The target is mouse mitochondrial acyl carrier protein: SDAPPLTLDGIKDRVLYVLKLYDKIDPEKLSVNSHFMKDLGLDSLDQVEIIMAMEDEFGFEIPDIDAEKLMCPQEIVDYIADKKDVYE

The starting binder is a 126-residue nanobody: QVQLVETGGGLVQPGGSLRLSCTASGFTLSDYNNRWVRQAPGKGLEWLSGINPSGKVTTYADSVKGRFTISRDNAKNTLYLQMNSLQPDDTAVYFCAADPPIGVLRRLRGARLSYWGQGTQVTVSS

The site lies mostly on two helical stretches of the target. One runs from Arg14 to Leu21 and leads into a loop at Tyr22 and Asp23. The other, from Leu45 to Glu57, mixes hydrophobic and acidic side chains. Residues are numbered sequentially along each chain, not by an antibody scheme. Every structure and every change in binding here is computed, not measured.

## Mutant 1: Val57 to Leu

Q: In which direction does Val57 to Leu, in the binder's CDR2 loop, push binding?

A: Upward, by prediction. The starting nanobody cannot be placed reliably on the target, whereas the mutant settles with Leu57 against the target's Leu21 and Asp23. Leucine's extra reach may be what lets it meet this surface. The mutant becomes the incumbent, the best design so far and the base for further substitutions.

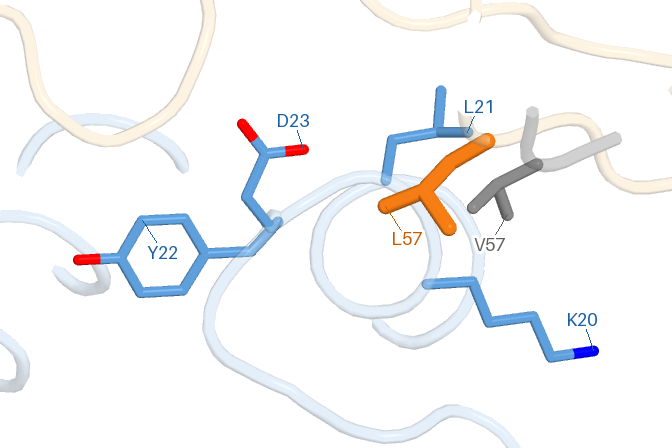
Val57 to Leu, with the old side chain gray, the new one orange and target residues Lys20, Leu21, Tyr22 and Asp23 blue. Here and below, any dashes link polar atoms that lie close in one sampled model; the discussion ignores those that don't recur across predictions.

## Mutant 2: Thr59 to Trp, Leu105 to His

Q: Do Thr59 to Trp in CDR2 and Leu105 to His in CDR3 make the complex less stable?

A: No, predicted stability is about the same. Thr59 touches the target's Lys20 and Leu21, while Trp59 keeps only Lys20. His105 gives up leucine's contact with target Met52. The pose shifts, bringing the binder's framework against target Pro4 and Arg14, which may offset the losses. Neither substitution is kept.

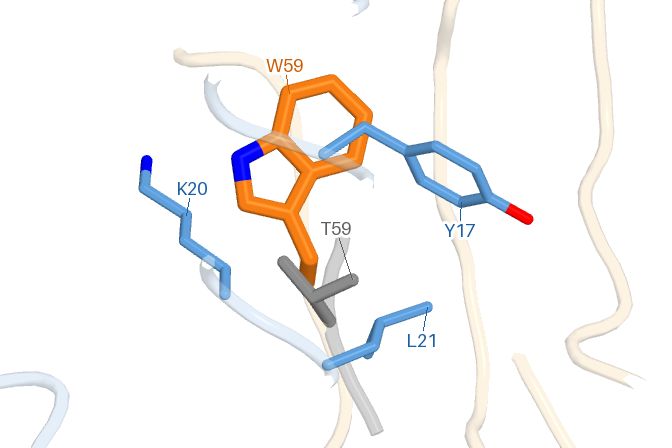
Thr59 to Trp, with target Tyr17, Lys20 and Leu21.

## Mutant 3: Arg35 to Leu, Arg106 to Ile

Q: Do Arg35 to Leu in CDR1 and Arg106 to Ile in CDR3 leave binding better or worse than the incumbent's?

A: Neither; modelled binding looks about equal. Arg35 loses its salt bridge to target Glu57, and Arg106 loses one to target Glu49. Leu35 only grazes the target, and Ile106 finds no lasting partner. New framework contacts in a shifted pose may compensate. The incumbent stays.

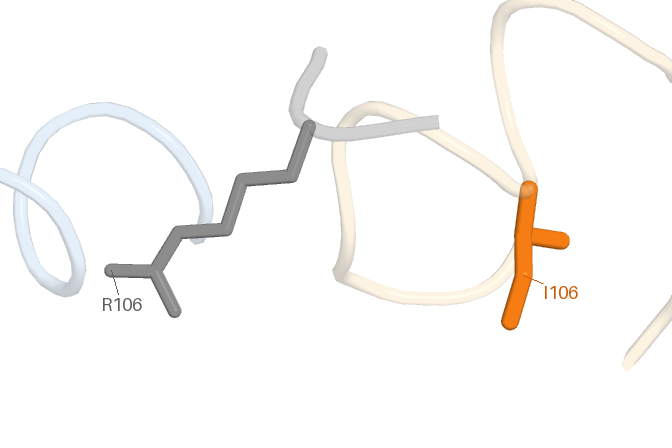
Arg106 to Ile, with the old binder overlaid on the new pose and no target residue near enough to draw.

## Mutant 4: Gly103 to Ser

Q: For Gly103 to Ser in CDR3, what is the direction of any change in binding?

A: Downward: predicted binding deteriorates. The backbone of Gly103 hydrogen-bonds to target Glu49, and with serine no reliable pose emerges. The loop may need glycine's small size or backbone freedom, and glycine stays.

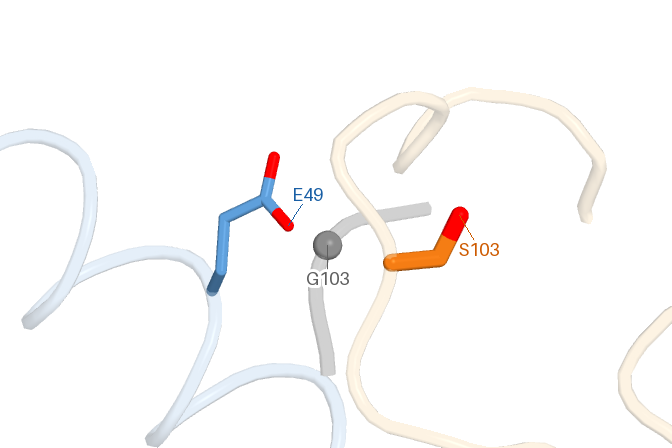
Gly103 to Ser, beside target Glu49.

## Mutant 5: Asn33 to Met

Q: What is the predicted effect of Asn33 to Met in CDR1?

A: Neutral. Asn33 rests on target Leu21, and the longer, oilier methionine also reaches target Tyr17 and Val18. Meanwhile, target Asp56 trades its salt bridge with binder Arg112 for bridges with Arg106 and Arg107. The wider contact brings no clear benefit and is not carried forward.

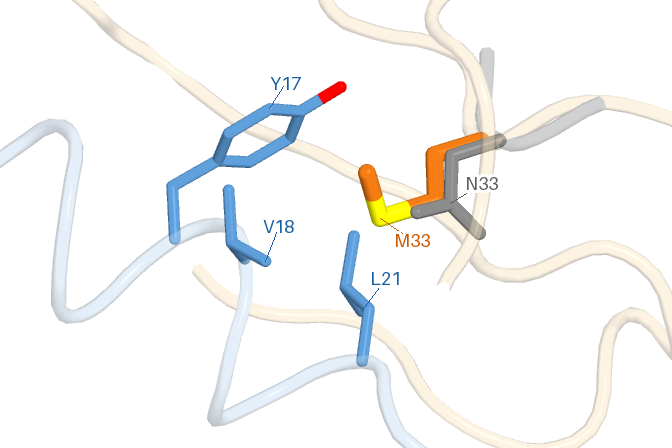
Asn33 to Met, with target Tyr17, Val18 and Leu21.

## Mutant 6: Thr59 to Tyr

Q: Which way does Thr59 to Tyr push binding?

A: Upward, in the prediction. Tyr59 keeps threonine's contact with target Lys20 and exchanges target Leu21 for Tyr17. The binder's framework Trp47 moves from target Tyr17 to Arg14. An aromatic ring plausibly gives Tyr17 a broader partner than threonine could, although the bulkier tryptophan in mutant 2 does not make this contact. Tyr59 joins Leu57 in the incumbent.

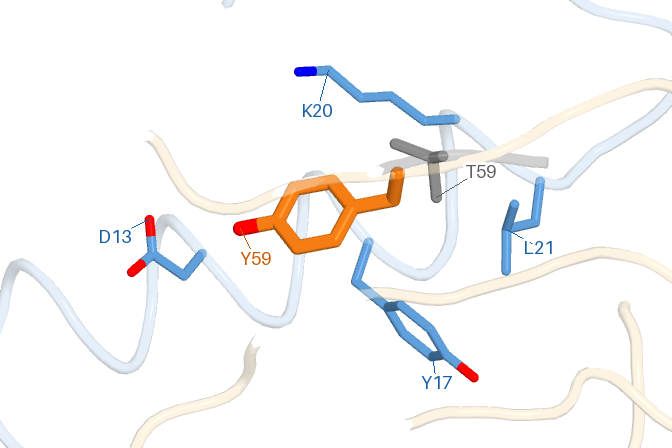
Thr59 to Tyr, with target Asp13, Tyr17, Lys20 and Leu21.

## Mutant 7: Arg107 to Tyr

Q: Does Arg107 to Tyr in CDR3 make the association less stable?

A: No, computed stability is about the same. Arginine's salt bridge to target Asp56 goes, and tyrosine makes no consistent contact. Other CDR3 residues may take up the slack, as Ile102 meets target Ile50 and Arg109 hydrogen-bonds to the backbone of target Met52. The incumbent is unchanged.

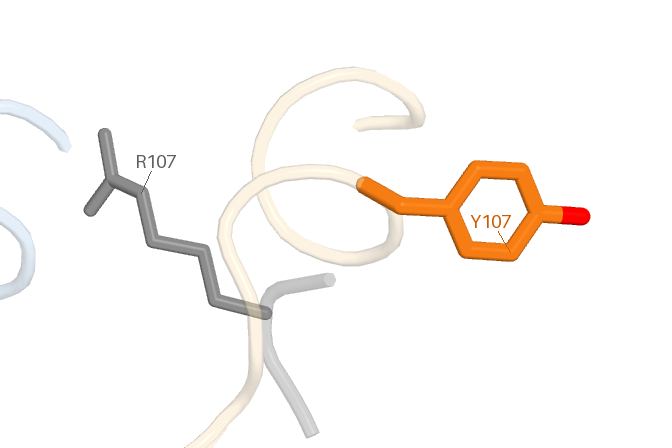
Arg107 to Tyr, with the old binder overlaid on the new pose and no target residue within drawing range.

## Mutant 8: Asn52 to Asp

Q: Does Asn52 to Asp in CDR2 leave the nanobody binding better or worse?

A: Far worse, by prediction. Asn52 lies against target Leu21 and hydrogen-bonds both to that residue's backbone and to target Asp23. Aspartate has nearly the same shape, but lacks the amide's hydrogen-bond donor and would put a negative charge beside Asp23. That probably explains why the mutant has no dependable pose. Asn52 stays.

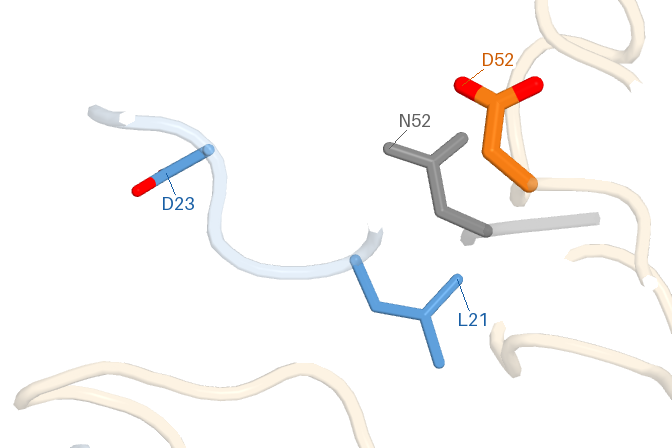
Asn52 to Asp, with target Leu21 and Asp23.

## Mutant 9: Arg107 to Met

Q: With Arg107 to Met, which way does binding move, if at all?

A: Slightly downward, as modelled. Like tyrosine, methionine gives up the salt bridge to target Asp56 and finds no regular partner. Since tyrosine is tolerated, the missing bridge alone is an unlikely explanation. Binder Asn52 also loses its hydrogen bond to target Asp23, which may outweigh gains elsewhere. The substitution is dropped.

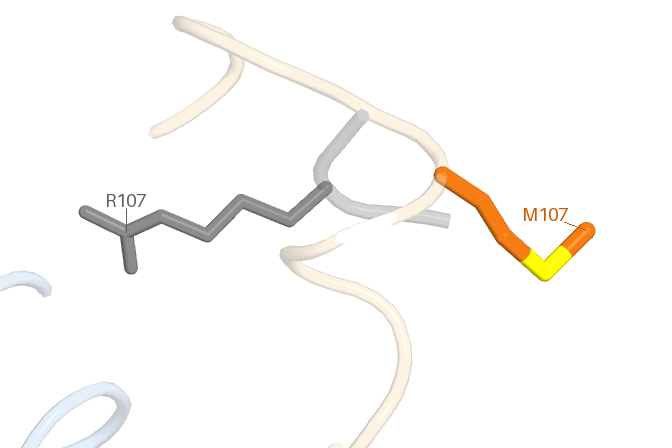
Arg107 to Met, with the old binder overlaid on the new pose and no target residue close enough to show.

## Mutant 10: Leu57 to Val

Q: What is the expected effect of Leu57 to Val on binding?

A: Negative. Leu57 sits against target Leu21, and restoring the shorter valine leaves the pose uncertain again, even with Tyr59 present. This supports the idea that reach matters here. The incumbent keeps leucine.

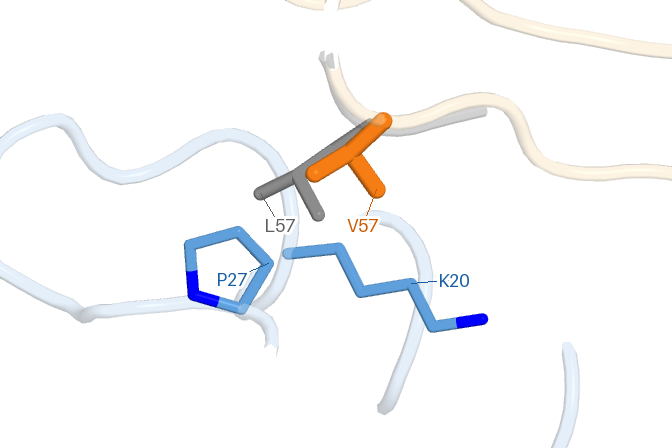
Leu57 to Val, with the old binder overlaid on the new pose, and target Lys20 and Pro27.

## Mutant 11: Gly103 to Lys

Q: In which direction does Gly103 to Lys push binding?

A: Sharply downward, by prediction. In this incumbent Gly103 only brushes target Glu49. Lysine might seem a natural partner for that acid, yet the mutant cannot be placed with confidence. Taken with serine, this suggests that the loop's shape matters more than a possible charge pair. Glycine remains.

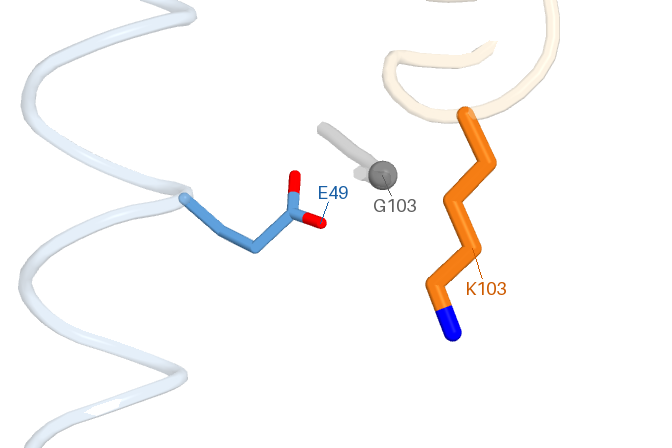
Gly103 to Lys, beside target Glu49.

## Mutant 12: Leu57 to Phe

Q: Does Leu57 to Phe destabilize the complex?

A: Yes, it is predicted to be far less stable. Leucine's fit against target Leu21 gives way to an unresolved pose. Both side chains are hydrophobic, so the likely problem is the size and rigidity of the ring. Leu57 is retained.

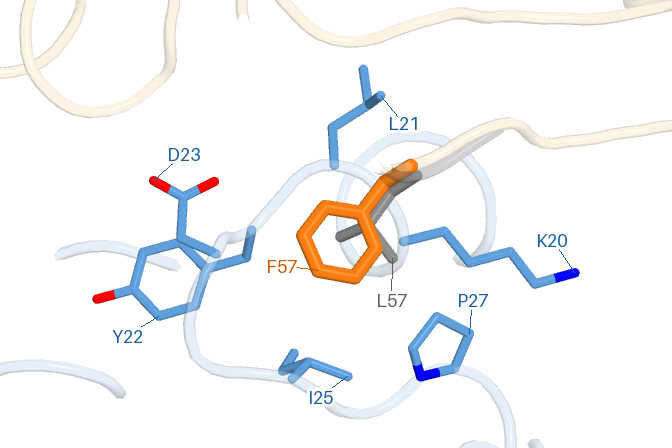
Leu57 to Phe, with target Lys20 through Asp23, Ile25 and Pro27.

## Mutant 13: Asp99 to Thr, Val104 to Leu

Q: Do Asp99 to Thr and Val104 to Leu, both in CDR3, leave binding better or worse?

A: Far better, in the prediction. Asp99 hydrogen-bonds to target Tyr17 but sits near the like-charged target Glu57, while Val104 touches target Glu49. Neither replacement holds a contact of its own. Elsewhere, binder Trp47 gains target Tyr17, Tyr59 gains target Leu21, and Ile102 gains target Leu19.

Relieving charge repulsion may let the interface settle more closely, but the substitutions arrive together, so neither can take the credit alone. Both enter the incumbent.

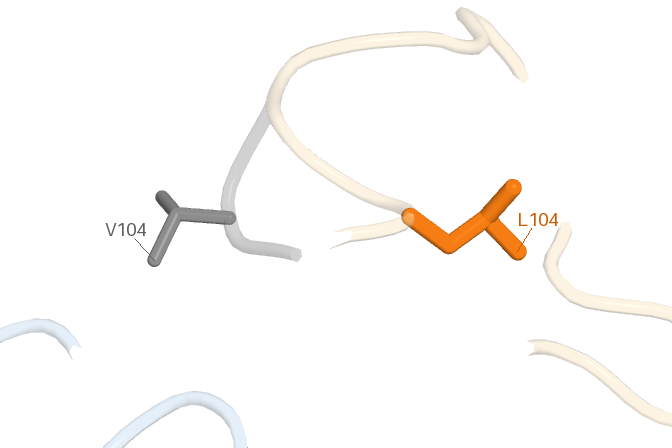
Val104 to Leu, with the old binder overlaid on the new pose and no target residue near enough to draw.

## Mutant 14: Ile51 to Phe, Pro100 to Arg

Q: For Ile51 to Phe in CDR2 with Pro100 to Arg in CDR3, what is the direction of any change?

A: Downward: modelled binding deteriorates. Binder position 51 hardly meets target Leu21 with either side chain. Arg100 forms a salt bridge with target Asp56, which proline only skims. However, binder Asn52 loses its hydrogen bond to the target's Leu21 backbone, and Ile102 loses target Leu19 and Ile50. These losses may cost more than the bridge repays. Both substitutions are discarded.

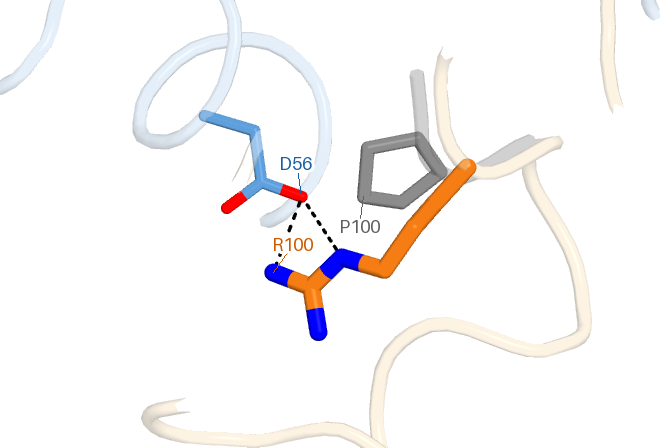
Pro100 to Arg, beside target Asp56.

## Mutant 15: Arg35 to Leu, Leu57 to Gln

Q: What is the computed effect of Arg35 to Leu with Leu57 to Gln?

A: Negative. Leu35 rests on target Tyr17 but forfeits arginine's salt bridge to target Glu57. Gln57 keeps leucine's contact with target Leu21 and adds hydrogen bonds to the target backbone at Tyr22 and Ile25. Elsewhere, binder Tyr59 leaves Leu21, and binder Leu105 and Arg112 stop pressing on target Met52. The new polar contacts apparently fail to cover the losses, and the incumbent stands.

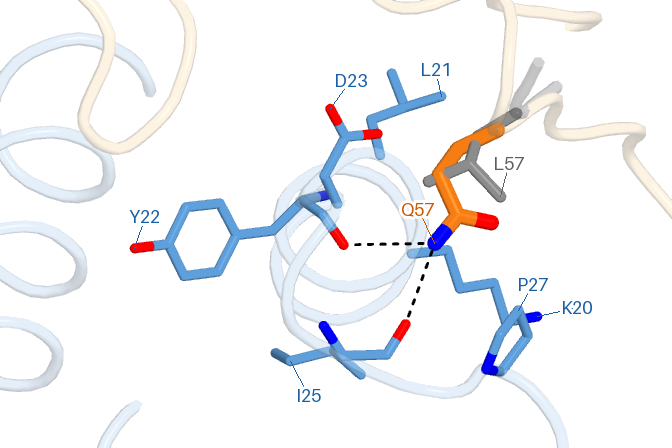
Leu57 to Gln, with target Lys20 through Asp23, Ile25 and Pro27.

## Mutant 16: Leu105 to Glu

Q: Which way does Leu105 to Glu push binding?

A: Nowhere; predicted binding stays about level. Glutamate loses leucine's contact with target Met52 and finds no replacement. A new salt bridge between binder Arg109 and target Glu49 may help balance that. The incumbent keeps Leu105.

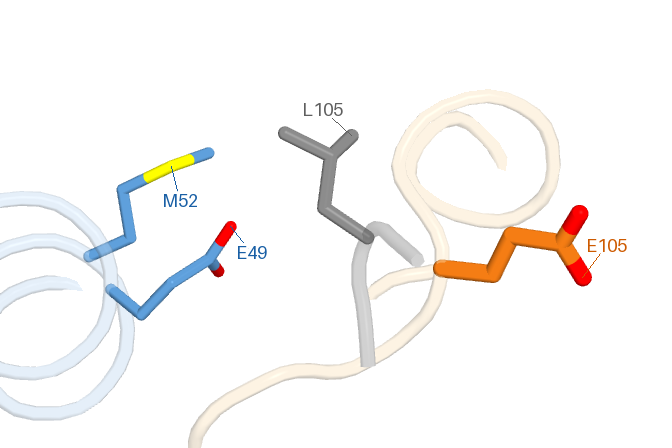
Leu105 to Glu, with target Glu49 and Met52.

## What the target wants

The best design overall is mutant 13, predicted to bind far better than the start and with a confidently modelled interface. It carries Val57 to Leu, Thr59 to Tyr, Asp99 to Thr and Val104 to Leu.

Its sequence is: QVQLVETGGGLVQPGGSLRLSCTASGFTLSDYNNRWVRQAPGKGLEWLSGINPSGKLTYYADSVKGRFTISRDNAKNTLYLQMNSLQPDDTAVYFCAATPPIGLLRRLRGARLSYWGQGTQVTVSS

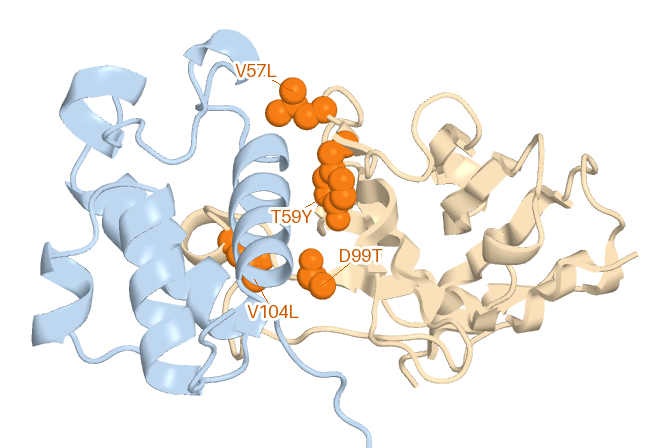
The whole final complex, with the target pale blue, the binder pale orange and the side chains that differ from the start as orange spheres.

The predictions favor a binder that surrounds the target's Leu21, here with Asn33, Asn52, Leu57 and Tyr59. Binder position 52 appears to need a neutral hydrogen-bond donor, and position 57 a medium-sized aliphatic side chain. Tyrosine suits position 59, where it joins framework Trp47 against target Tyr17.

In CDR3, hydrophobic Ile102 spans both target helices, touching Val18, Leu19, Ile50 and Ala53, while the backbone of neighboring Gly103 bonds to target Glu49. Positive side chains meet the target's acids, with Arg35 at Glu57 and Arg112 at Glu55 and Asp56. The case for binder Trp47, Ile102 and Arg112 rests on modelled contacts alone, since none is substituted. Binder positions 33 and 105 look more forgiving.

The predictions argue against an acid at binder position 52, and possibly at 99, against valine or phenylalanine at 57, and against replacing Gly103. They favor preserving the fit around target Leu21 and binder Ile102 over adding salt bridges or hydrogen bonds at its expense.